Antibody variants against a Bdellovibrio chemotaxis response regulator

A phenylalanine on a helix was the most distinctive residue of this site on the Bdellovibrio chemotaxis response regulator, and both chains of the starting antibody Fv gathered around it. All structures and binding effects described here were computed, and none was measured.

Target sequence: MKIRFAVIDDAAFLRELIKNLVTSEGGLCVGEAANGDEAVALVSATLPDLVFLDMVMPLRNGIETAKILKELHPEIKIIGCSTIDQEALVQKAFEAGFDAYLPKPFSKEQLLKEITKVLPHLGESTHGRT

Starting design: VH: QVQLQESGPGLVKPSETLSLTCTVSGFIHNGGFNHWVRQAPGKGLEWLGVIIDEGNAWYNTPFTSRLTISVDTSKNQFSLKLSSVTAADTAVYYCARNDSSGKVHWGQGTLVTVSS VL: EIVLTQSPDFQSVTPKEKVTITCRASQSVSVILHWYQQKPDQSPKLLIKHASTLVSGIPSRFSGSGSGTDFTLTINSLEAEDAATYYCQQEYAAPFTFGQGTKLEIK

Predicted starting complex, target first:
Amino acid sequence: MKIRFAVIDDAAFLRELIKNLVTSEGGLCVGEAANGDEAVALVSATLPDLVFLDMVMPLRNGIETAKILKELHPEIKIIGCSTIDQEALVQKAFEAGFDAYLPKPFSKEQLLKEITKVLPHLGESTHGRT
Amino acid sequence: QVQLQESGPGLVKPSETLSLTCTVSGFIHNGGFNHWVRQAPGKGLEWLGVIIDEGNAWYNTPFTSRLTISVDTSKNQFSLKLSSVTAADTAVYYCARNDSSGKVHWGQGTLVTVSS
Amino acid sequence: EIVLTQSPDFQSVTPKEKVTITCRASQSVSVILHWYQQKPDQSPKLLIKHASTLVSGIPSRFSGSGSGTDFTLTINSLEAEDAATYYCQQEYAAPFTFGQGTKLEIK
């Protein structure tokens, strides 16, 4: 996996967990942020392929942050992370520009599945594409 | 419904290793966080550590040299080993698991006494 | 390490009164602060998750508030069955930590 990624979550433990799991698969963490305002600055400076974004944060929530990120950088893929399972909130997240959703807590298998979903070229083999 | 059950010896001699197993039964989702927590008699709750199914573990600072937490997903079990125990390690030991359902499940606790 | 300091350590209370328990964190834990109830010889029971979310099946007289470093558990009309020890817990950063506990007794 050769993706450049950023992790945006107000929980330091979850940022460490995601960073360790994705880095163990060959990803490059280009930065971390604890809130939406820091996230916008970080993503604009580093231009990652993929952002893991917590949907619920105190200062600027993840849905608002995703809208800003997609407006400024429409090619960046966003995987939303949350303990919230309400269908209406998940739907609002996809309308705001989230590309996939990852419930907390999660396994490495679940994490890699969602990455492959939003960046499918990373999951392809060299065999044929028919 | 998920259920957790602690098992292991209730009496351990000083300087030996305390060893406990938590068995998780019922409908089990991958990706849970598996915790050990203890409570000395008349005292508060003390978090010992957490392990994820991939085997990464985090320990409370005083225990980093003595505590090992392990997981065996094929048996739906996770375990605690605490070496070089003293009377100060006498406590009720709880296992707990939070999973992607958003619930936290606790075992009933098991008393471990460290005594000659 | 994030230290959680509860106040008070102990309170003797009259039924039907409003009870407030505070938890102060040594650094910000965002909203990643949980409240547990523990009765003698029982496992801890989760009441409130993420500062303010009431767990399914917990009576509505329990509520939580706060973010950052200052958190409050409120019992709006104390019942005799609420005599227990209450703990806050943070899961913001490892090592996870509990407050020292607040014991409530009925007068």

Numbering runs sequentially along each chain, following no antibody scheme. Binder residues are marked heavy or light, and all others belong to the target.

That phenylalanine, F13, lay against heavy F33, heavy W58, light A94 and light F96, with heavy F33 also reaching L14, L17 and P105. Light Y92 covered D10, A11 and A12 and made backbone hydrogen bonds with A12 and F13. Light S30 hydrogen-bonded to D10, and light I32 rested on D10 and A11. Light H50 met T83, and heavy E54 met K108. Each step altered the incumbent, the best design up to that point, and was compared with it.

The predicted verdict on the first step, light H50->P with light A93->P, was much weaker binding. The histidine in CDR-L2 had rested on T83, while the alanine in CDR-L3 had only grazed A12 and F13. The variant could not be placed reliably on the target. Proline restricts the backbone and removes its amide hydrogen, so either loop may have been distorted, but neither change was tested alone.

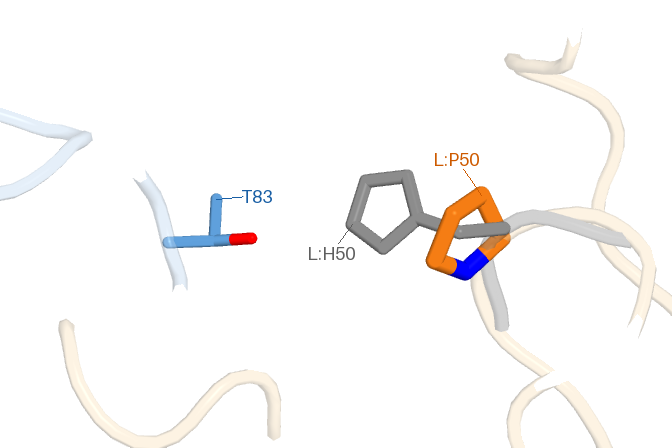
Light H50->P near target T83, with the variant laid onto the earlier design's pose, the old side chain gray, the new one orange and the target blue. The close-ups each come from a single predicted structure, whose polar contacts are dashed; the text goes by what most predictions agree on, which may be fewer bonds.

Heavy E54->D, in CDR-H2, registered a rise in computed affinity and was carried forward. Glutamate had lain against K108 and hydrogen-bonded to its backbone. Aspartate kept the packing without that bond, and heavy S100 gained a contact with P103. The shorter side chain may have let the heavy chain settle more favorably while keeping a negative charge near the lysine.

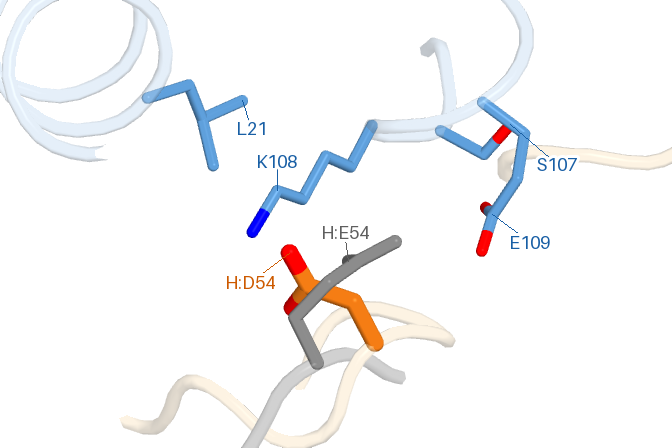
Heavy E54->D with target L21, S107, K108 and E109.

My read of the prediction for heavy N30->P was a probable gain in affinity, and this variant became the incumbent. The asparagine in CDR-H1 had scarcely reached Q110, whereas proline sat against it. The ring may have supplied a compact packing surface, or steadied the loop in a useful shape.

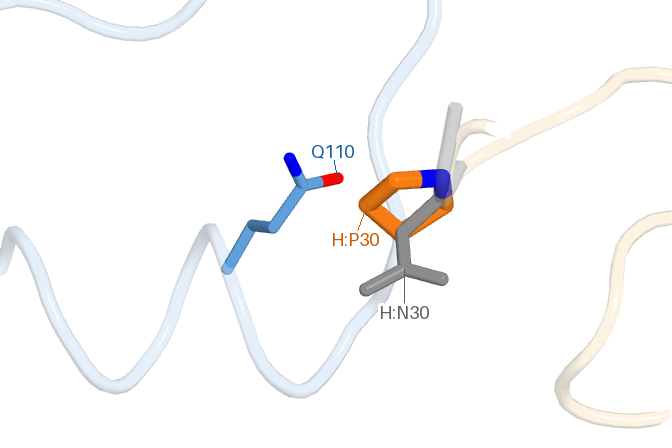
Heavy N30->P beside target Q110.

The light Y92->E variant behaved in the model as a severely compromised binder. In the incumbent, this CDR-L3 tyrosine covered A11 and A12 while its backbone bonded to A12 and F13. With glutamate, no dependable arrangement of the complex emerged. Replacing a broad ring with a charge probably suited the two alanines poorly, especially with the acidic D10 nearby.

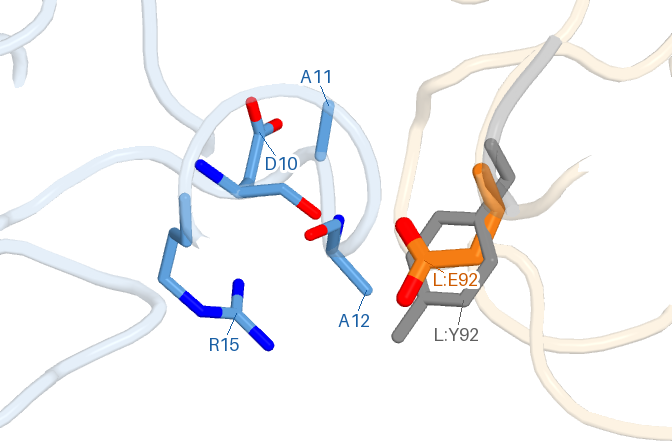
Light Y92->E with target D10, A11, A12 and R15.

When heavy P30->L and light F96->Y were introduced, the prediction was for far looser binding. The proline had contacted Q110, and the phenylalanine in CDR-L3 had helped enclose F13. The new contacts were too uncertain to read. An added hydroxyl could have been awkward beside F13, or leucine could have relaxed CDR-H1, but this step did not separate the two.

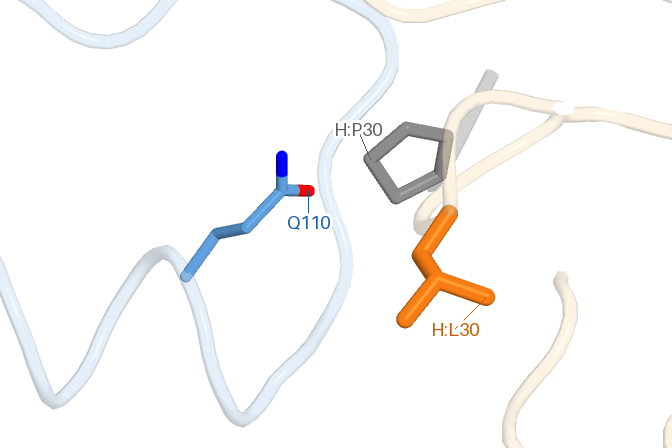
Heavy P30->L beside target Q110.

As a result of heavy G32->W and heavy I52->V, predicted affinity fell sharply. The CDR-H1 glycine had brushed P105, and the CDR-H2 isoleucine had lightly touched L17 and L21. The variant yielded no trustworthy binding geometry. Tryptophan may have been too large for a place occupied by glycine, although shortening the isoleucine could also have contributed.

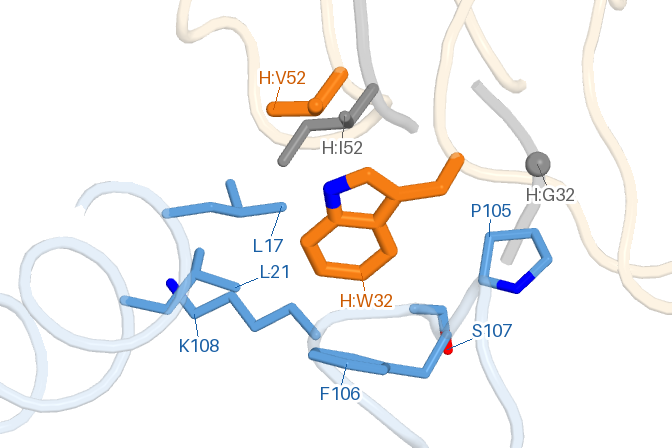
Heavy G32->W and heavy I52->V with target L17, L21, P105, F106, S107 and K108.

For light S30->R, in CDR-L1, the computed verdict was that binding worsened. Serine had touched D10 and hydrogen-bonded to it. Arginine kept the contact and formed a salt bridge there. Pairing opposite charges can look attractive, but the cost of ordering a long side chain and stripping away its water may have outweighed the benefit.

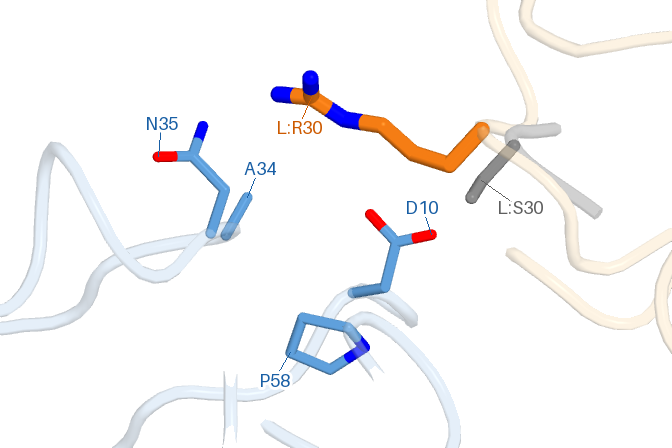
Light S30->R with target D10, A34, N35 and P58.

Heavy G31->Y with light Y92->I registered a steep drop in modelled affinity. In the incumbent, the CDR-H1 glycine shared a backbone hydrogen bond with F106, while the light-chain tyrosine lay over A11 and A12 and bonded to the backbone of A12 and F13. The variant's position on the target was unresolved. Both backbone attachments may have been disturbed, and the loss could not be divided between them.

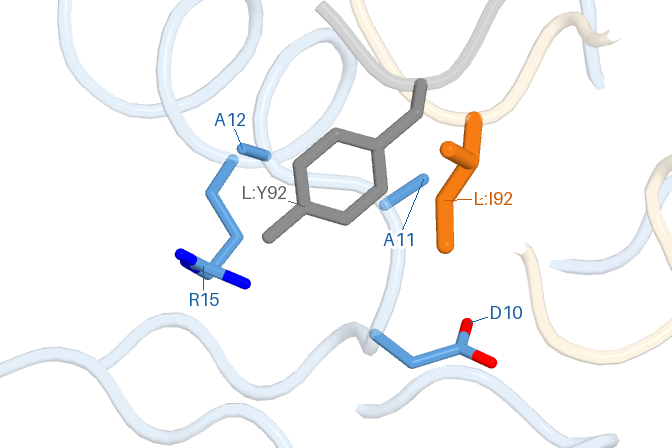
Light Y92->I with target D10, A11, A12 and R15.

I read the prediction for heavy D54->N with light S30->K as a large loss of affinity. The aspartate had leaned on K108, and the serine had hydrogen-bonded to D10. No credible pose showed what replaced those contacts. One change removed a negative charge near a target lysine, and the other again put a long, positive side chain at light position 30. Either could have been costly.

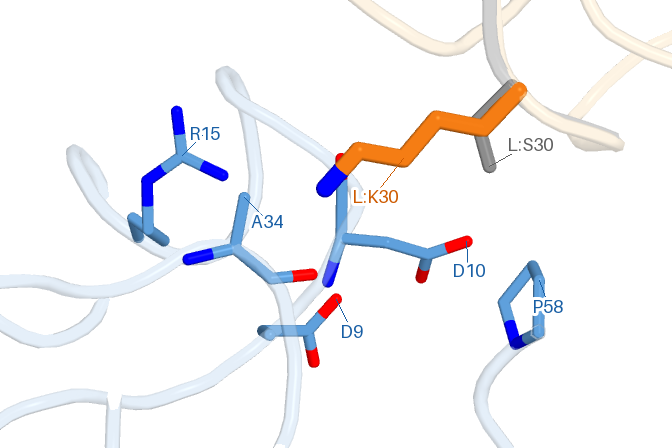
Light S30->K, with the variant laid onto the earlier design's pose, among target D9, D10, R15, A34 and P58.

The light Y92->D variant behaved as a far poorer binder in the calculation. Aspartate preserved the backbone hydrogen bonds with A12 and F13 and added a bond to the backbone of A12, but the tyrosine's packing on A11 and A12 disappeared. This suggested that hydrogen bonds alone were insufficient here and that the surface covered by the ring mattered.

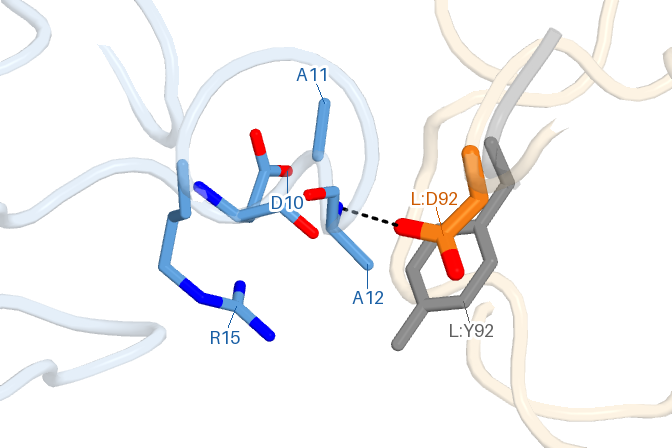
Light Y92->D with target D10, A11, A12 and R15.

With heavy N56->L and light V31->R introduced, the model gave tighter binding, and both changes were carried forward. In CDR-H2, asparagine had skimmed L21, and leucine skimmed L17, N20 and L21. In CDR-L1, valine had been marginally in touch with D10 and P58, and arginine was similarly close to V56, M57 and P58. Elsewhere, heavy W58 gained a hydrogen bond to E16, while heavy P30 lost its packing on Q110. Such faint direct contacts did not explain the gain, which may have reflected a small shift of the interface and could not be credited to either change alone.

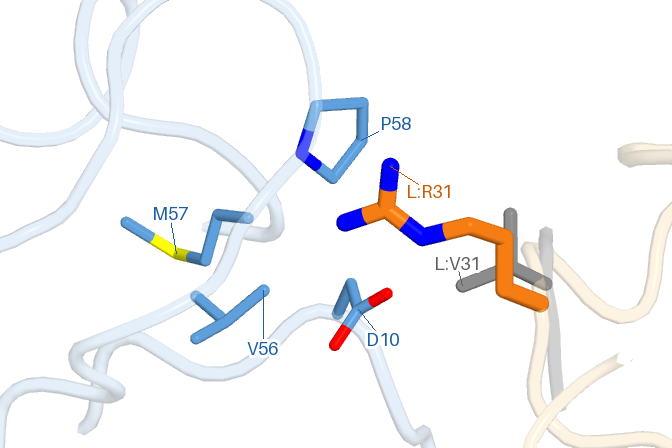
Light V31->R with target D10, V56, M57 and P58.

Following heavy L56->I and light Y92->K, expected affinity decreased. Isoleucine retained only the glancing contact with L21. Lysine kept the backbone bonds to A12 and F13 but gave up the tyrosine's packing, which in this incumbent covered D10, A11 and A12. Light A94 also came away from F13. The result fitted a need for the tyrosine ring, though the heavy-chain change may have shared the blame.

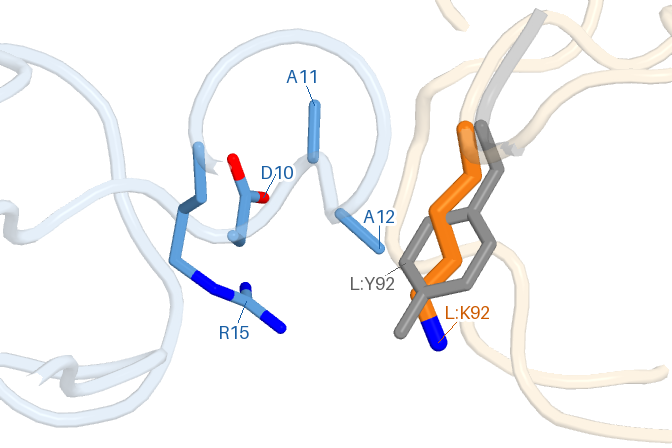
Light Y92->K with target D10, A11, A12 and R15.

The modelled verdict on light A94->W, in CDR-L3, was greatly worsened binding. Tryptophan contacted F13 as alanine had, but heavy W58 lost its own contact with that residue. The larger side chain probably crowded the space that the two chains shared around F13.

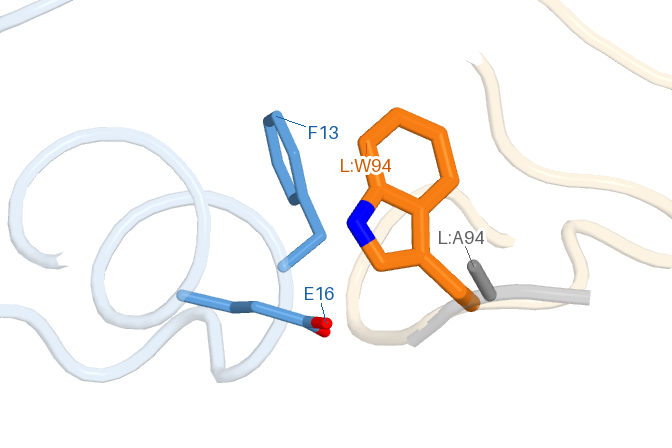
Light A94->W with target F13 and E16.

Heavy G102->M, in CDR-H3, registered about level in predicted affinity, so the incumbent stayed. Glycine had made no consistent contact with the target. Methionine reached T83, and light R31 settled against V56. The added contacts brought no clear benefit, perhaps because restraining a flexible side chain offset them.

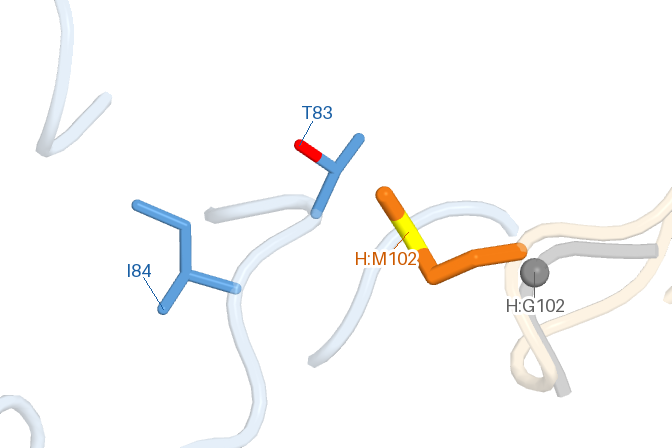
Heavy G102->M with target T83 and I84.

My read on light K49->N was probably no real difference in computed binding, and the change was not kept. Neither residue at this framework position engaged the target steadily, which fitted the outcome. Heavy I52 gained packing on L17 without evident advantage.

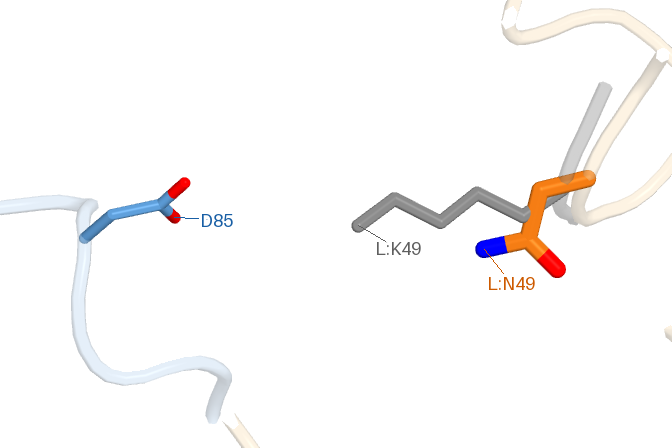
Light K49->N with target D85.

The heavy W58->F variant behaved in the model much like the incumbent and did not replace it. Phenylalanine at this CDR-H2 position kept the packing on F13, E16 and L17 but could not make the tryptophan's hydrogen bond to E16. Heavy L56 meanwhile closed onto L21. Aromatic packing seemed to be the main role here, with the bond either dispensable or offset by the new contact.

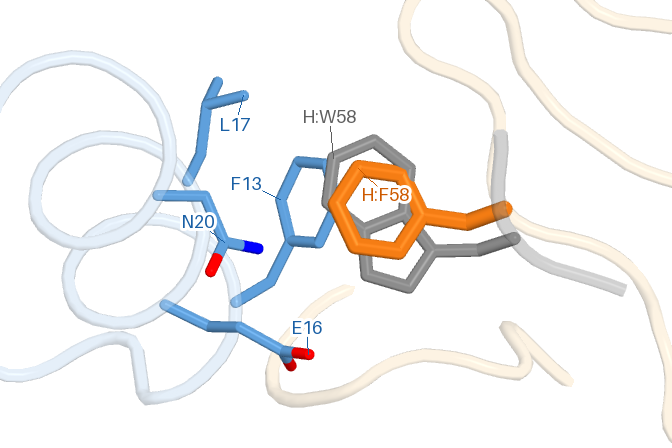
Heavy W58->F with target F13, E16, L17 and N20.

When heavy G31->Y was introduced alone, looser binding was predicted. Tyrosine lay against F106, S107 and Q110, but the glycine's backbone hydrogen bond with F106 was gone. Glycine may have allowed a loop shape or close approach that the extra side-chain contacts could not make up for.

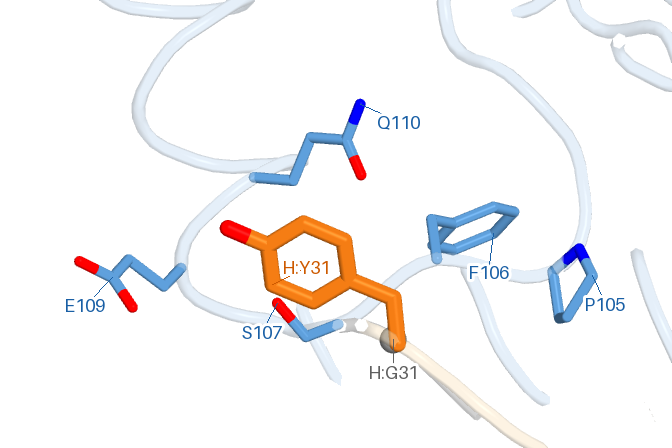
Heavy G31->Y with target P105, F106, S107, E109 and Q110.

The best design overall carried heavy N30->P, heavy E54->D, heavy N56->L and light V31->R. It ranked far above the start in predicted binding, and its interface was modelled with moderate confidence.

Final design: VH: QVQLQESGPGLVKPSETLSLTCTVSGFIHPGGFNHWVRQAPGKGLEWLGVIIDDGLAWYNTPFTSRLTISVDTSKNQFSLKLSSVTAADTAVYYCARNDSSGKVHWGQGTLVTVSS VL: EIVLTQSPDFQSVTPKEKVTITCRASQSVSRILHWYQQKPDQSPKLLIKHASTLVSGIPSRFSGSGSGTDFTLTINSLEAEDAATYYCQQEYAAPFTFGQGTKLEIK

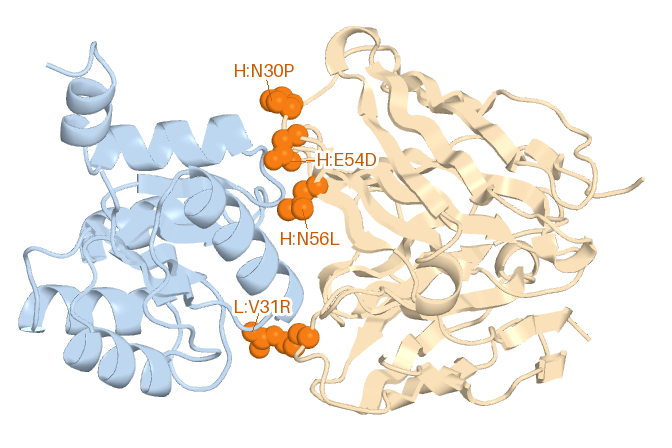
The whole final complex, with the target pale blue, the binder pale orange and the side chains that differ from the start as orange spheres.

The predictions favored a closely fitted, nonpolar enclosure for target F13, built from heavy F33, heavy W58, light F96 and a small residue at light 94. Phenylalanine served about as well as tryptophan at heavy 58. Heavy F33 and light I32 were never varied, and light F96 and light H50 were changed only in pairs, so the case for them rested mainly on contacts. Along target D10 to F13, the preference was for tyrosine at light 92, combining ring packing with backbone bonds, and a small hydrogen-bonding serine at light 30. Toward target F106 to Q110, it was for proline at heavy 30, glycine at heavy 31 and the short acid aspartate at heavy 54. Heavy L56 and light R31 were supported only together.

The predictions disfavored charged residues at light 92, long positive ones at light 30, and bulky rings at light 94 or heavy 31. With less certainty, they also warned against prolines at light 50 and 93, tryptophan at heavy 32 and tyrosine at light 96. Overall, they favored preserving the fit around F13 and the backbone hydrogen bonds over adding contacts with larger side chains.